# Editing a nanobody against a TfoX N-terminal domain-containing protein

The starting design is a nanobody (VHH) that sits on a phenylalanine-rich surface of its target, a TfoX N-terminal domain-containing protein from Gemmatimonadota. All structures and binding effects here are computed, and none has been checked by experiment.

Target sequence: MALAHRRNDAYQVVRAAILAMPLVTTKRMFGADAFFTGNRMFAFLFDEAIVLKLPETERQDVLDTRQAKPFLTPDQSAFGRWVETPILGSEAASRSIRLAAAAHALARSPQHDGPRKRRRLSRRRAVAVE

Starting nanobody: QVKLEESGGGLVQAGGSLRLSCAASERTFSIVLMAWFRQAPGAEREFVAVIMMGDDDTYYADSVKGRFTISRDNAKVTVYLQMNNLKREDTAVYFCAVLQRRRVGRRVERYDYWGQGTQVTVSS

A model of the two together, with the target as the first chain:
């Protein structure tokens, strides 16, 4: 695994906070840090954003309040419970850590996590992702 | 940068099965989703299936759900499409795509990379 990846304060703070959660392991996957508890990935972290799998009620809340955007399939549909949120800035980093804790808790739960039926809920196509 | 190589296409009778493969050659970029699309003659390219490369979460077009299965081998950066109970309307060129992120100036944009395609032909 390459040791050199982008190093910025927000990235390192968010990464450290996630690794401090119970029973978390990390794997460098395709240029991002992926975080697991057991065999379940619950987050992957880029230099400027984090992608998280949230409980549905919290997912809806962060989308409704525009704290996060849906993580999109190639046909511009929402990919299950996955959302994306920026990490740059102290408020964004703190929010990202809170949301990562929720994703971690979901991944720790014994709930059935079956695939959601995917429809084109978004009207946007070829939208750039920030 | 990312080079995708599809394989496994061919001619098959209706009701038959095929397994497509797509291998990605570059591992230094963030490849988080790999997907299959298809394009029939005279039609627009349509989505078939997608998989999260760090998770087994999948999503399928309604037209293939229950018949097609996408899977991955992260060590090889490869995805597969198992196509069962093939129908004449499944005839198309099948394309592998990856979704990755690249910095363009001060923005991070999602770029899709596409393979050359592999032909699947389902005979009556």
């Amino acid at each position: 695994m390459a040791l050199a990846h982008r190093r910025n304060d927000a990235y390192q703070v968010v990464r450290a906070a996630i690794l401090a959660m119970p029973l978390v392991t990390t794997k460098r996957m395709f240029g991002a840090d992926a975080f697991f508890t057991g065999n379940r990935m619950f987050a992957f972290l880029f230099d400027e954003a984090i992608v998280l799998k949230l409980p549905e009620t919290e997912r809806q809340d962060v989308l409704d309040t525009r704290q996060a955007k849906p993580f999109l399939t190639p046909d511009q549909s929402a990919f299950g419970r996955w959302v994306e949120t920026p990490i740059l800035g102290s408020e964004a980093a703190s929010r990202s850590i809170r949301l990562a804790a929720a994703a971690h808790a979901l991944a720790r739960s014994p709930q059935h996590d079956g695939p959601r039926k995917r429809r084109r809920l978004s009207r946007r196509r070829a939208v750039a992702v920030e | 940068q990312v080079k995708l190589e599809e394989s496994g296409g061919g001619l098959v009778q209706a009701g038959g099965s095929l397994r497509l493969s797509c291998a990605a050659s570059e591992r230094t970029f963030s490849i988080v989703l790999m997907a299959w699309f298809r394009q029939a003659p005279g039609a627009e390219r349509e989505f078939v299936a997608v998989i999260m490369m760090g998770d087994d979460d999948t999503y399928y077009a309604d037209s293939v759900k229950g018949r097609f299965t996408i899977s991955r081998d992260n060590a090889k950066v490869t995805v597969y499409l198992q196509m069962n109970n093939l129908k004449r309307e499944d005839t198309a060129v099948y394309f592998c795509a990856v979704l990755q992120r690249r910095r363009v100036g001060r923005r991070v944009e999602r770029y899709d990379y596409w393979g050359q395609g592999t032909q699947v032909t389902v005979s009556s």

The binder's Val32 and Leu33 in CDR1 and Met52 in CDR2 together cover target Phe44, Phe46, Phe71, Phe79 and Trp82. Around this patch, binder Asp57 pairs with target Lys53, and CDR3 arginines reach target Glu48 and Glu84. Below, residues belong to the binder unless marked as the target's.

## R101N

Arg101 in CDR3 lies against target Phe46 and forms salt bridges with target Glu48 and Glu84. Changing it to asparagine is computed to be unfavorable. No reliable pose emerges, but a short, neutral side chain plausibly gives up both reach and charge pairing.

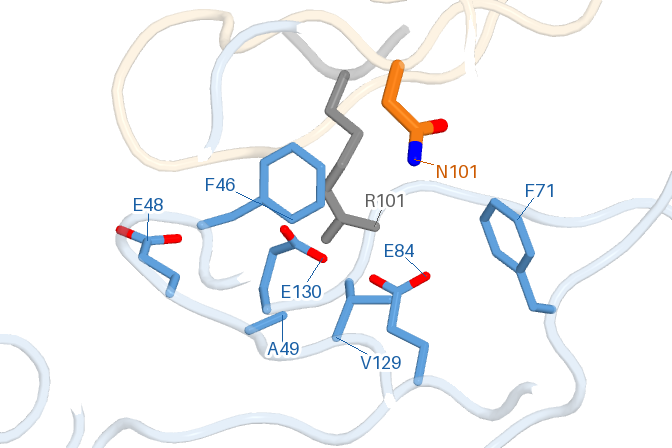
R101N near target Phe46, Glu48 and Glu84, with the old side chain gray, the new one orange and target residues blue. Dashes in these pictures mark polar contacts in a single prediction; some don't hold up in repeat predictions, and the text doesn't count them.

## M52N+R110T

Met52 nestles among target Met41, Phe44, Phe71, Phe79 and Trp82, while Arg110 in CDR3 hydrogen-bonds to the backbone of target Leu72 and Thr73. This candidate is predicted to bind worse. Its placement is uncertain, and either a polar group in the aromatic patch or lost hydrogen bonds could be responsible.

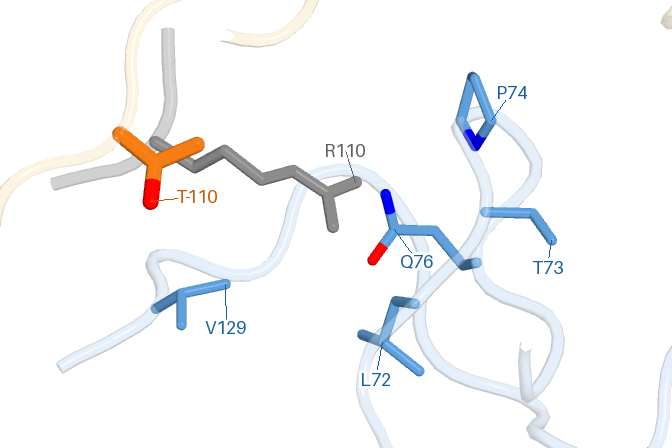
R110T laid onto the earlier pose, near target Leu72, Thr73 and Pro74.

## S30H

Ser30 in CDR1 only grazes target Phe30 and Gly31. With histidine, predicted binding is essentially unchanged, so the edit is not kept. The new ring merely brushes target Phe30, which suggests a peripheral position.

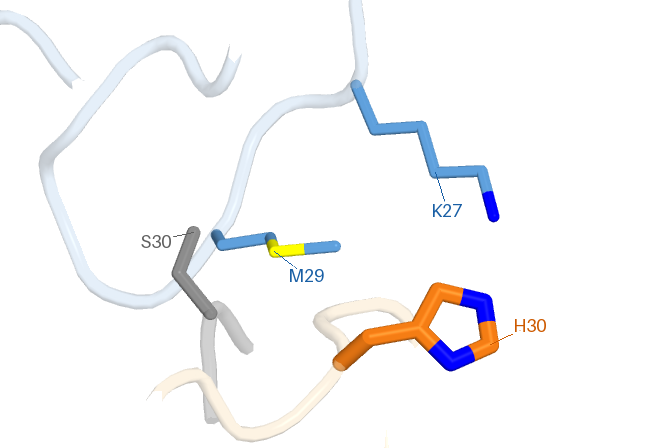
S30H near target Lys27 and Met29, with the old binder laid onto the new pose.

## L33F+R110L

Leu33 rests on target Phe71 and Phe79, and Arg110 holds the backbone of target Leu72 and Thr73. Together the edits are computed to be unfavorable, and the modeled complex is too uncertain to read. Leucine cannot supply arginine's side-chain hydrogen bonds, and phenylalanine may crowd its neighbors, but neither effect is isolated.

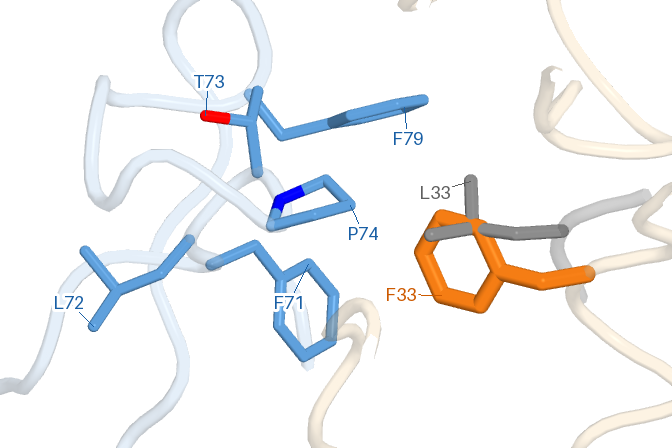
L33F beside target Phe71, Thr73 and Phe79.

## M52Y

Here Met52, amid target Met41 and the aromatic cluster, is changed on its own. The tyrosine version is predicted to bind worse. It has no dependable pose, though a flexible methionine may fit between the target's rings where a rigid ring cannot.

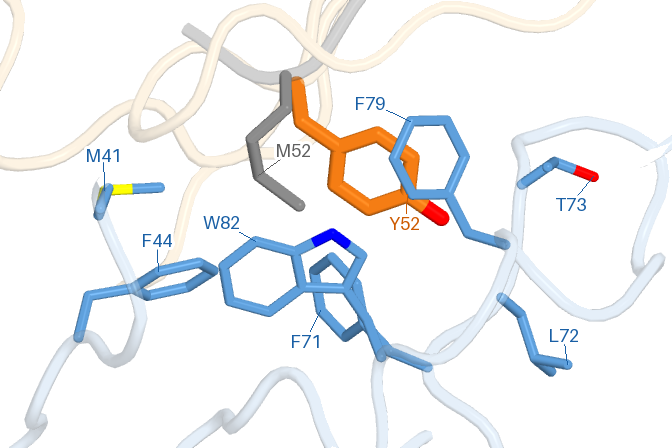
M52Y laid onto the earlier pose, among target Met41, Phe44, Phe71, Phe79 and Trp82.

## G54K+R101S

Gly54 in CDR2 skims target Met29, Phe36 and Met41, while Arg101 engages target Phe46, Glu48 and Glu84. The computed effect is unfavorable, with no trustworthy placement. Shortening residue 101 echoes R101N, although adding lysine's bulk could also hurt.

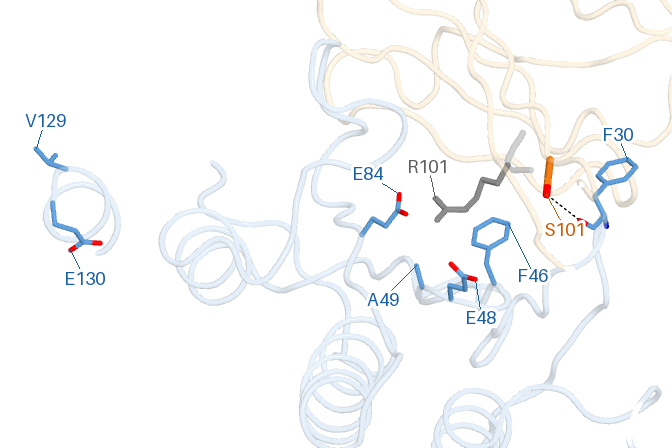
R101S near target Phe30, Phe46, Glu48 and Glu84.

## D57Y

Asp57 in CDR2 forms a salt bridge with target Lys53, hydrogen-bonds to target Trp82 and touches target Phe79. Tyrosine here is computed to be unfavorable. Its contacts cannot be assigned, but losing a small acid matched to those polar partners is a likely cost.

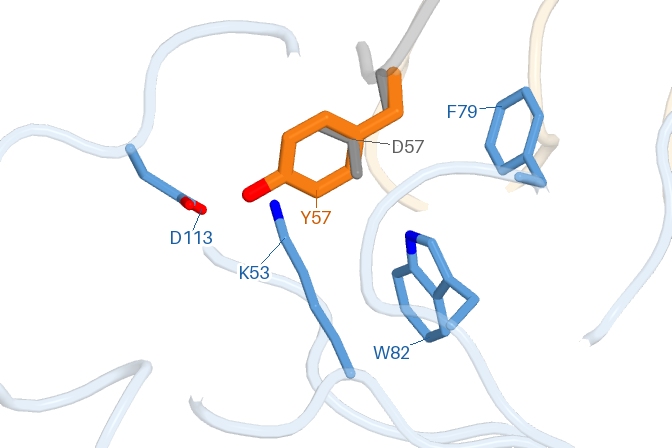
D57Y laid onto the earlier pose, near target Lys53, Phe79 and Trp82.

## V32Y+L33V

Val32 contacts target Phe44, Phe46 and Phe71, and Leu33 contacts target Phe71 and Phe79. With one enlarged and the other shortened, the nanobody is predicted to bind worse, leaving the starting design as the running best. The pose is unresolved, and either edit might spoil a close hydrophobic fit.

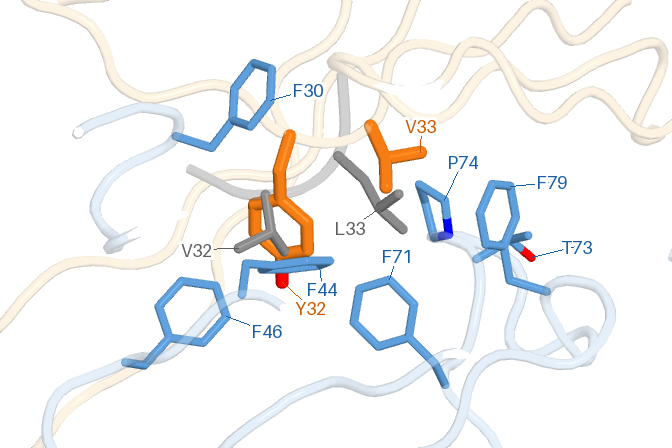
V32Y+L33V near target Phe44, Phe46, Phe71 and Phe79.

## D112Y

Asp112 in CDR3 has no consistent contact with the target. The tyrosine candidate is predicted to bind far better and becomes the running best. Tyr112 lies against target Pro74, the nanobody shifts, and Val32 leaves target Phe71. Proline's nonpolar ring probably favors a hydrophobic partner over a charged one, though the shift may also contribute.

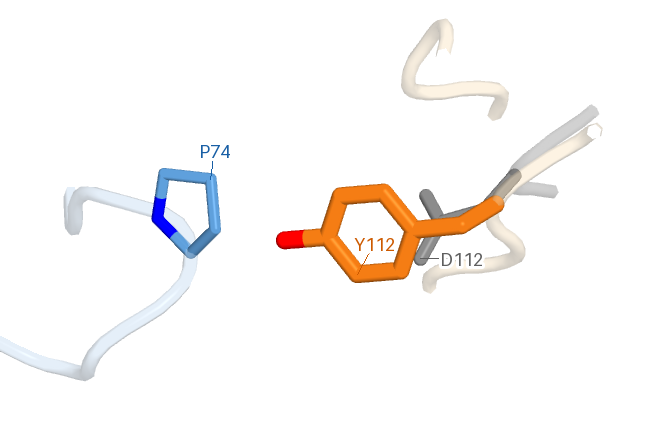
D112Y beside target Pro74, with the old binder laid onto the new pose.

## T58S+R101M

In the design carrying D112Y, Thr58 in CDR2 grazes target Phe79, while Arg101 touches target Phe46 and pairs with target Glu84. The combination is computed to be favorable, and both edits are carried forward.

Met101 contacts target Phe46 and Phe71, whereas Ser58 only brushes target Arg116 and Lys117. The pose moves again: Phe29 gains a backbone hydrogen bond with target Phe30, Val32 regains target Phe71, and Leu33 reaches target Thr73. Meanwhile Ile31 loses its packing against target Phe30, and framework Phe37 and Phe47 leave target Pro74. Unlike asparagine or serine, methionine may preserve the long nonpolar reach of arginine, but its share cannot be separated from that of T58S.

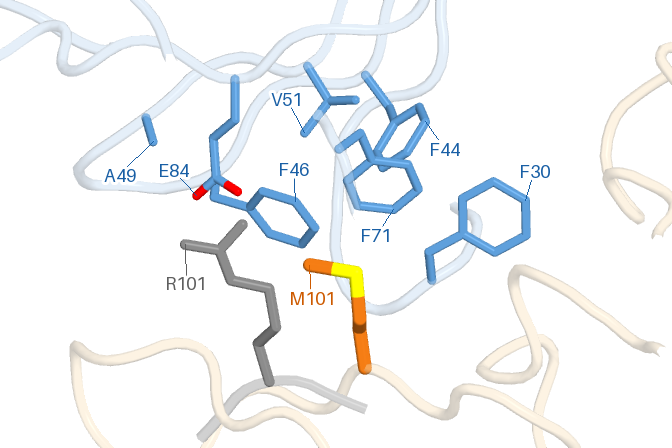
R101M near target Phe44, Phe46, Phe71 and Glu84.

## V108S

Val108 in CDR3 now leans on target Phe46. Serine is computed to be strongly unfavorable. It makes only glancing contact with target Glu48, and the binder repositions. Phe29 and Val32 lose their hold on target Phe30, although framework contacts form with target Pro74 and Asp75. Valine's nonpolar contact probably helps anchor the pose.

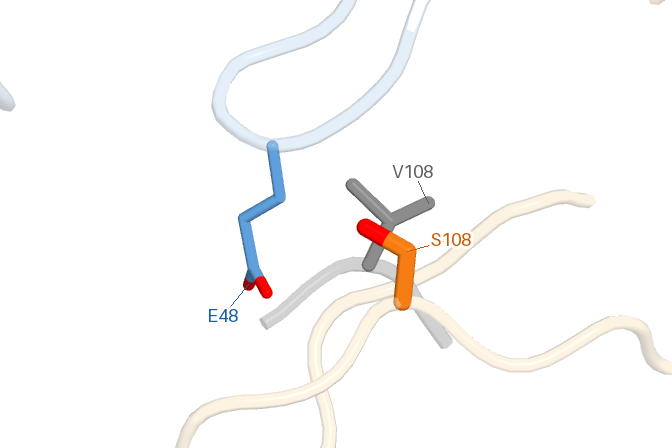
V108S near target Glu48, with the old binder laid onto the new pose.

## F29D

Phe29 in CDR1 makes a backbone-to-backbone hydrogen bond with target Phe30. With aspartate the design is predicted to bind better, and F29D joins the running best. That bond persists, Met52 gains contact with target Phe30, and Asp57 loses a salt bridge to target Arg116. The new side chain has no clear partner, so the contacts do not readily explain the gain.

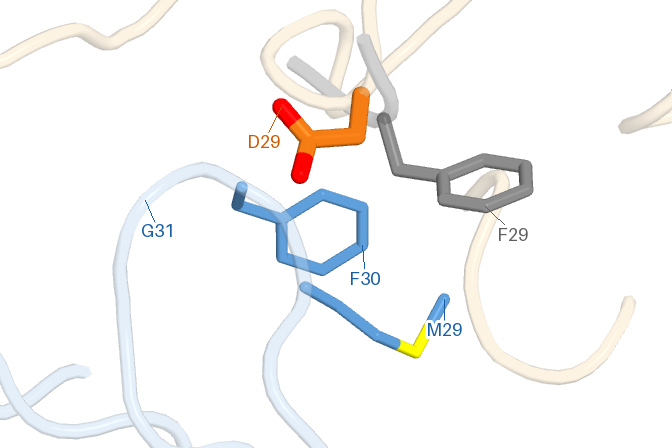
F29D beside target Met29, Phe30 and Gly31.

## M53W+M101L

Met53 in CDR2 lightly touches target Met29 and Phe30, and Met101 spans target Phe46 and Phe71. This candidate is predicted to bind far worse. Trp53 remains marginal, while Leu101 keeps only target Phe46. Met52 trades target Phe30 for Phe71, Val32 loses target Phe44, and Val108 loses its backbone hydrogen bond to target Glu48. Branched leucine may lack the necessary reach, but tryptophan's bulk could also be at fault.

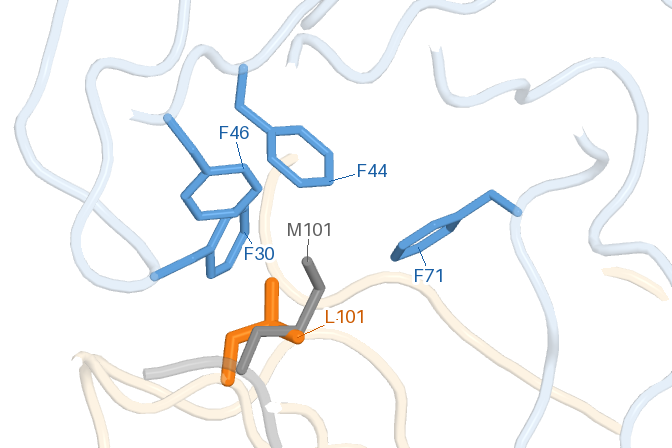
M101L among target Phe30, Phe44, Phe46 and Phe71.

## I31F

Ile31 in CDR1 sits at the fringe of target Phe30. The computed effect of phenylalanine is unfavorable. Its ring adds no firm contact, while Val50 leaves target Thr73 and the Val108 backbone bond to target Glu48 disappears. The extra bulk may disturb the interface indirectly.

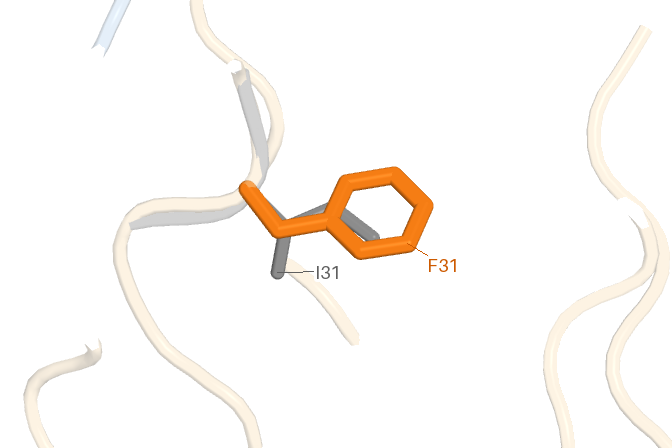
I31F, with no target residue close enough to be drawn.

## Y112M

Tyr112 rests against target Pro74. Replacing it with methionine gives a candidate predicted to bind worse. The proline contact survives, so the contacts alone offer no explanation. A flexible chain may simply provide a less settled surface.

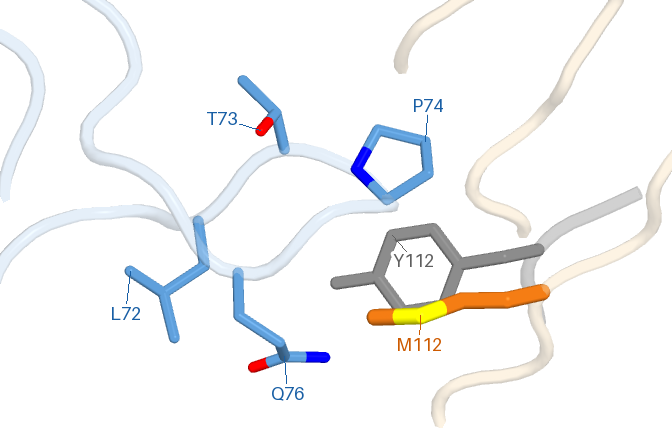
Y112M near target Leu72, Thr73, Pro74 and Gln76.

## Y112I

The same Tyr112, still facing target Pro74, becomes isoleucine. Predicted binding is about level, and tyrosine stays. Ile112 keeps the proline contact, while Arg106 loses its contact with the like-charged target Arg7. An aromatic ring thus seems optional, and a fairly rigid hydrophobic side chain may suffice.

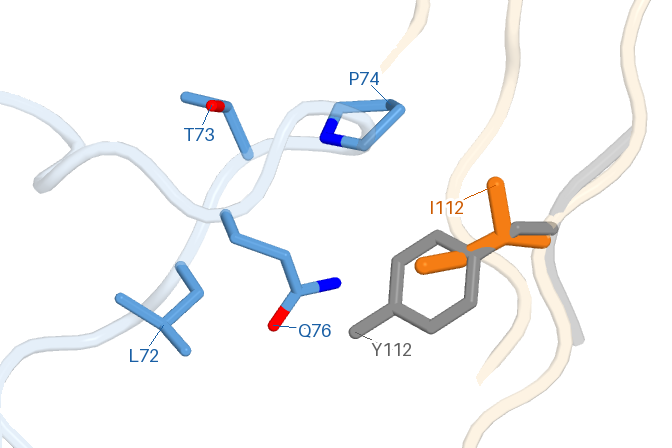
Y112I near target Leu72, Thr73, Pro74 and Gln76.

## S58Q

Ser58 has no lasting target contact in the running best. Glutamine is computed to be roughly neutral and is not adopted. It finds no partner either, which suggests a tolerant position. The Val108 backbone bond to target Glu48 is lost here too, so that loss alone probably does not explain the earlier setbacks.

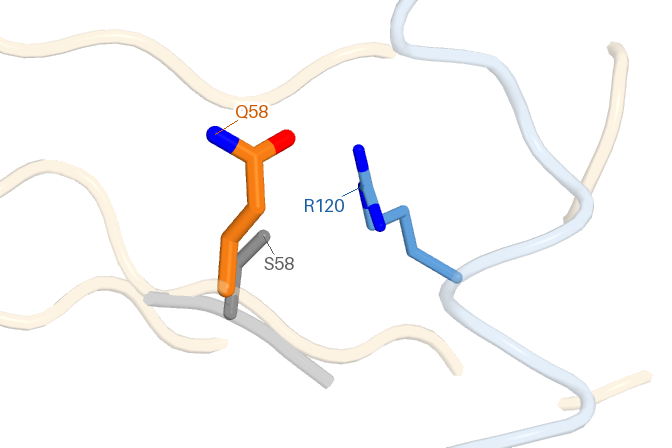
S58Q with target Arg120.

## V98P+Y112H

In CDR3, Val98 just reaches target Pro74, and Tyr112 sits against it. The pair of edits is computed to be highly unfavorable. Neither new residue holds a steady contact, and the binder shifts. Asp29 loses its bond to target Phe30, and Val32 leaves target Phe30 and Phe71. Instead, Ser30 and Val32 meet target Met29, and Val2 meets target Phe30. Proline may distort the base of the loop, histidine may be too polar, or both.

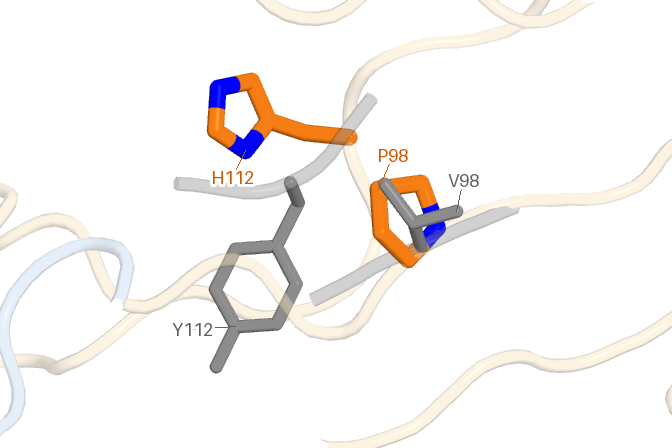
V98P+Y112H, with the old binder laid onto the new pose and no target residue close enough to be drawn.

## The final design: F29D+T58S+R101M+D112Y

The best design overall is predicted to bind far better than the start, and its interface is modeled with confidence.

Final nanobody: QVKLEESGGGLVQAGGSLRLSCAASERTDSIVLMAWFRQAPGAEREFVAVIMMGDDDSYYADSVKGRFTISRDNAKVTVYLQMNNLKREDTAVYFCAVLQMRRVGRRVERYYYWGQGTQVTVSS

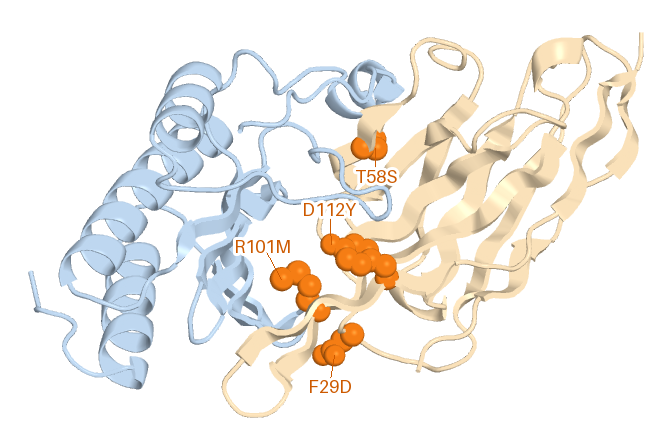
The whole final complex, with the target pale blue, the binder pale orange and the side chains changed by F29D+T58S+R101M+D112Y as orange spheres.

## What this target wants from a binder

The predictions favor aliphatic side chains over the target's aromatic patch. Val32, Leu33, Met52, Leu99, Met101 and Val108 provide this cover, with long, flexible methionine apparently well suited to positions 52 and 101. The clearest gain from a single edit comes from giving target Pro74 a hydrophobic partner at position 112, where tyrosine and isoleucine fare similarly and methionine less well.

Polar contacts frame this core in the favored model. Asp57 pairs with target Lys53 and hydrogen-bonds to target Trp82, Arg103 pairs with target Asp47, and Arg110 with target Glu84. Position 29 meets target Phe30 through its backbone, and aspartate is preferred there to phenylalanine.

The predictions argue against short polar residues at positions 101 and 108, and against aromatic replacements at 31, 52 and 57. Combinations that place rings at 32, 33 or 53, or proline at 98, also fare poorly, though those edits are never isolated. Even on this ring-rich target, a side chain's fit appears to matter more than its bulk.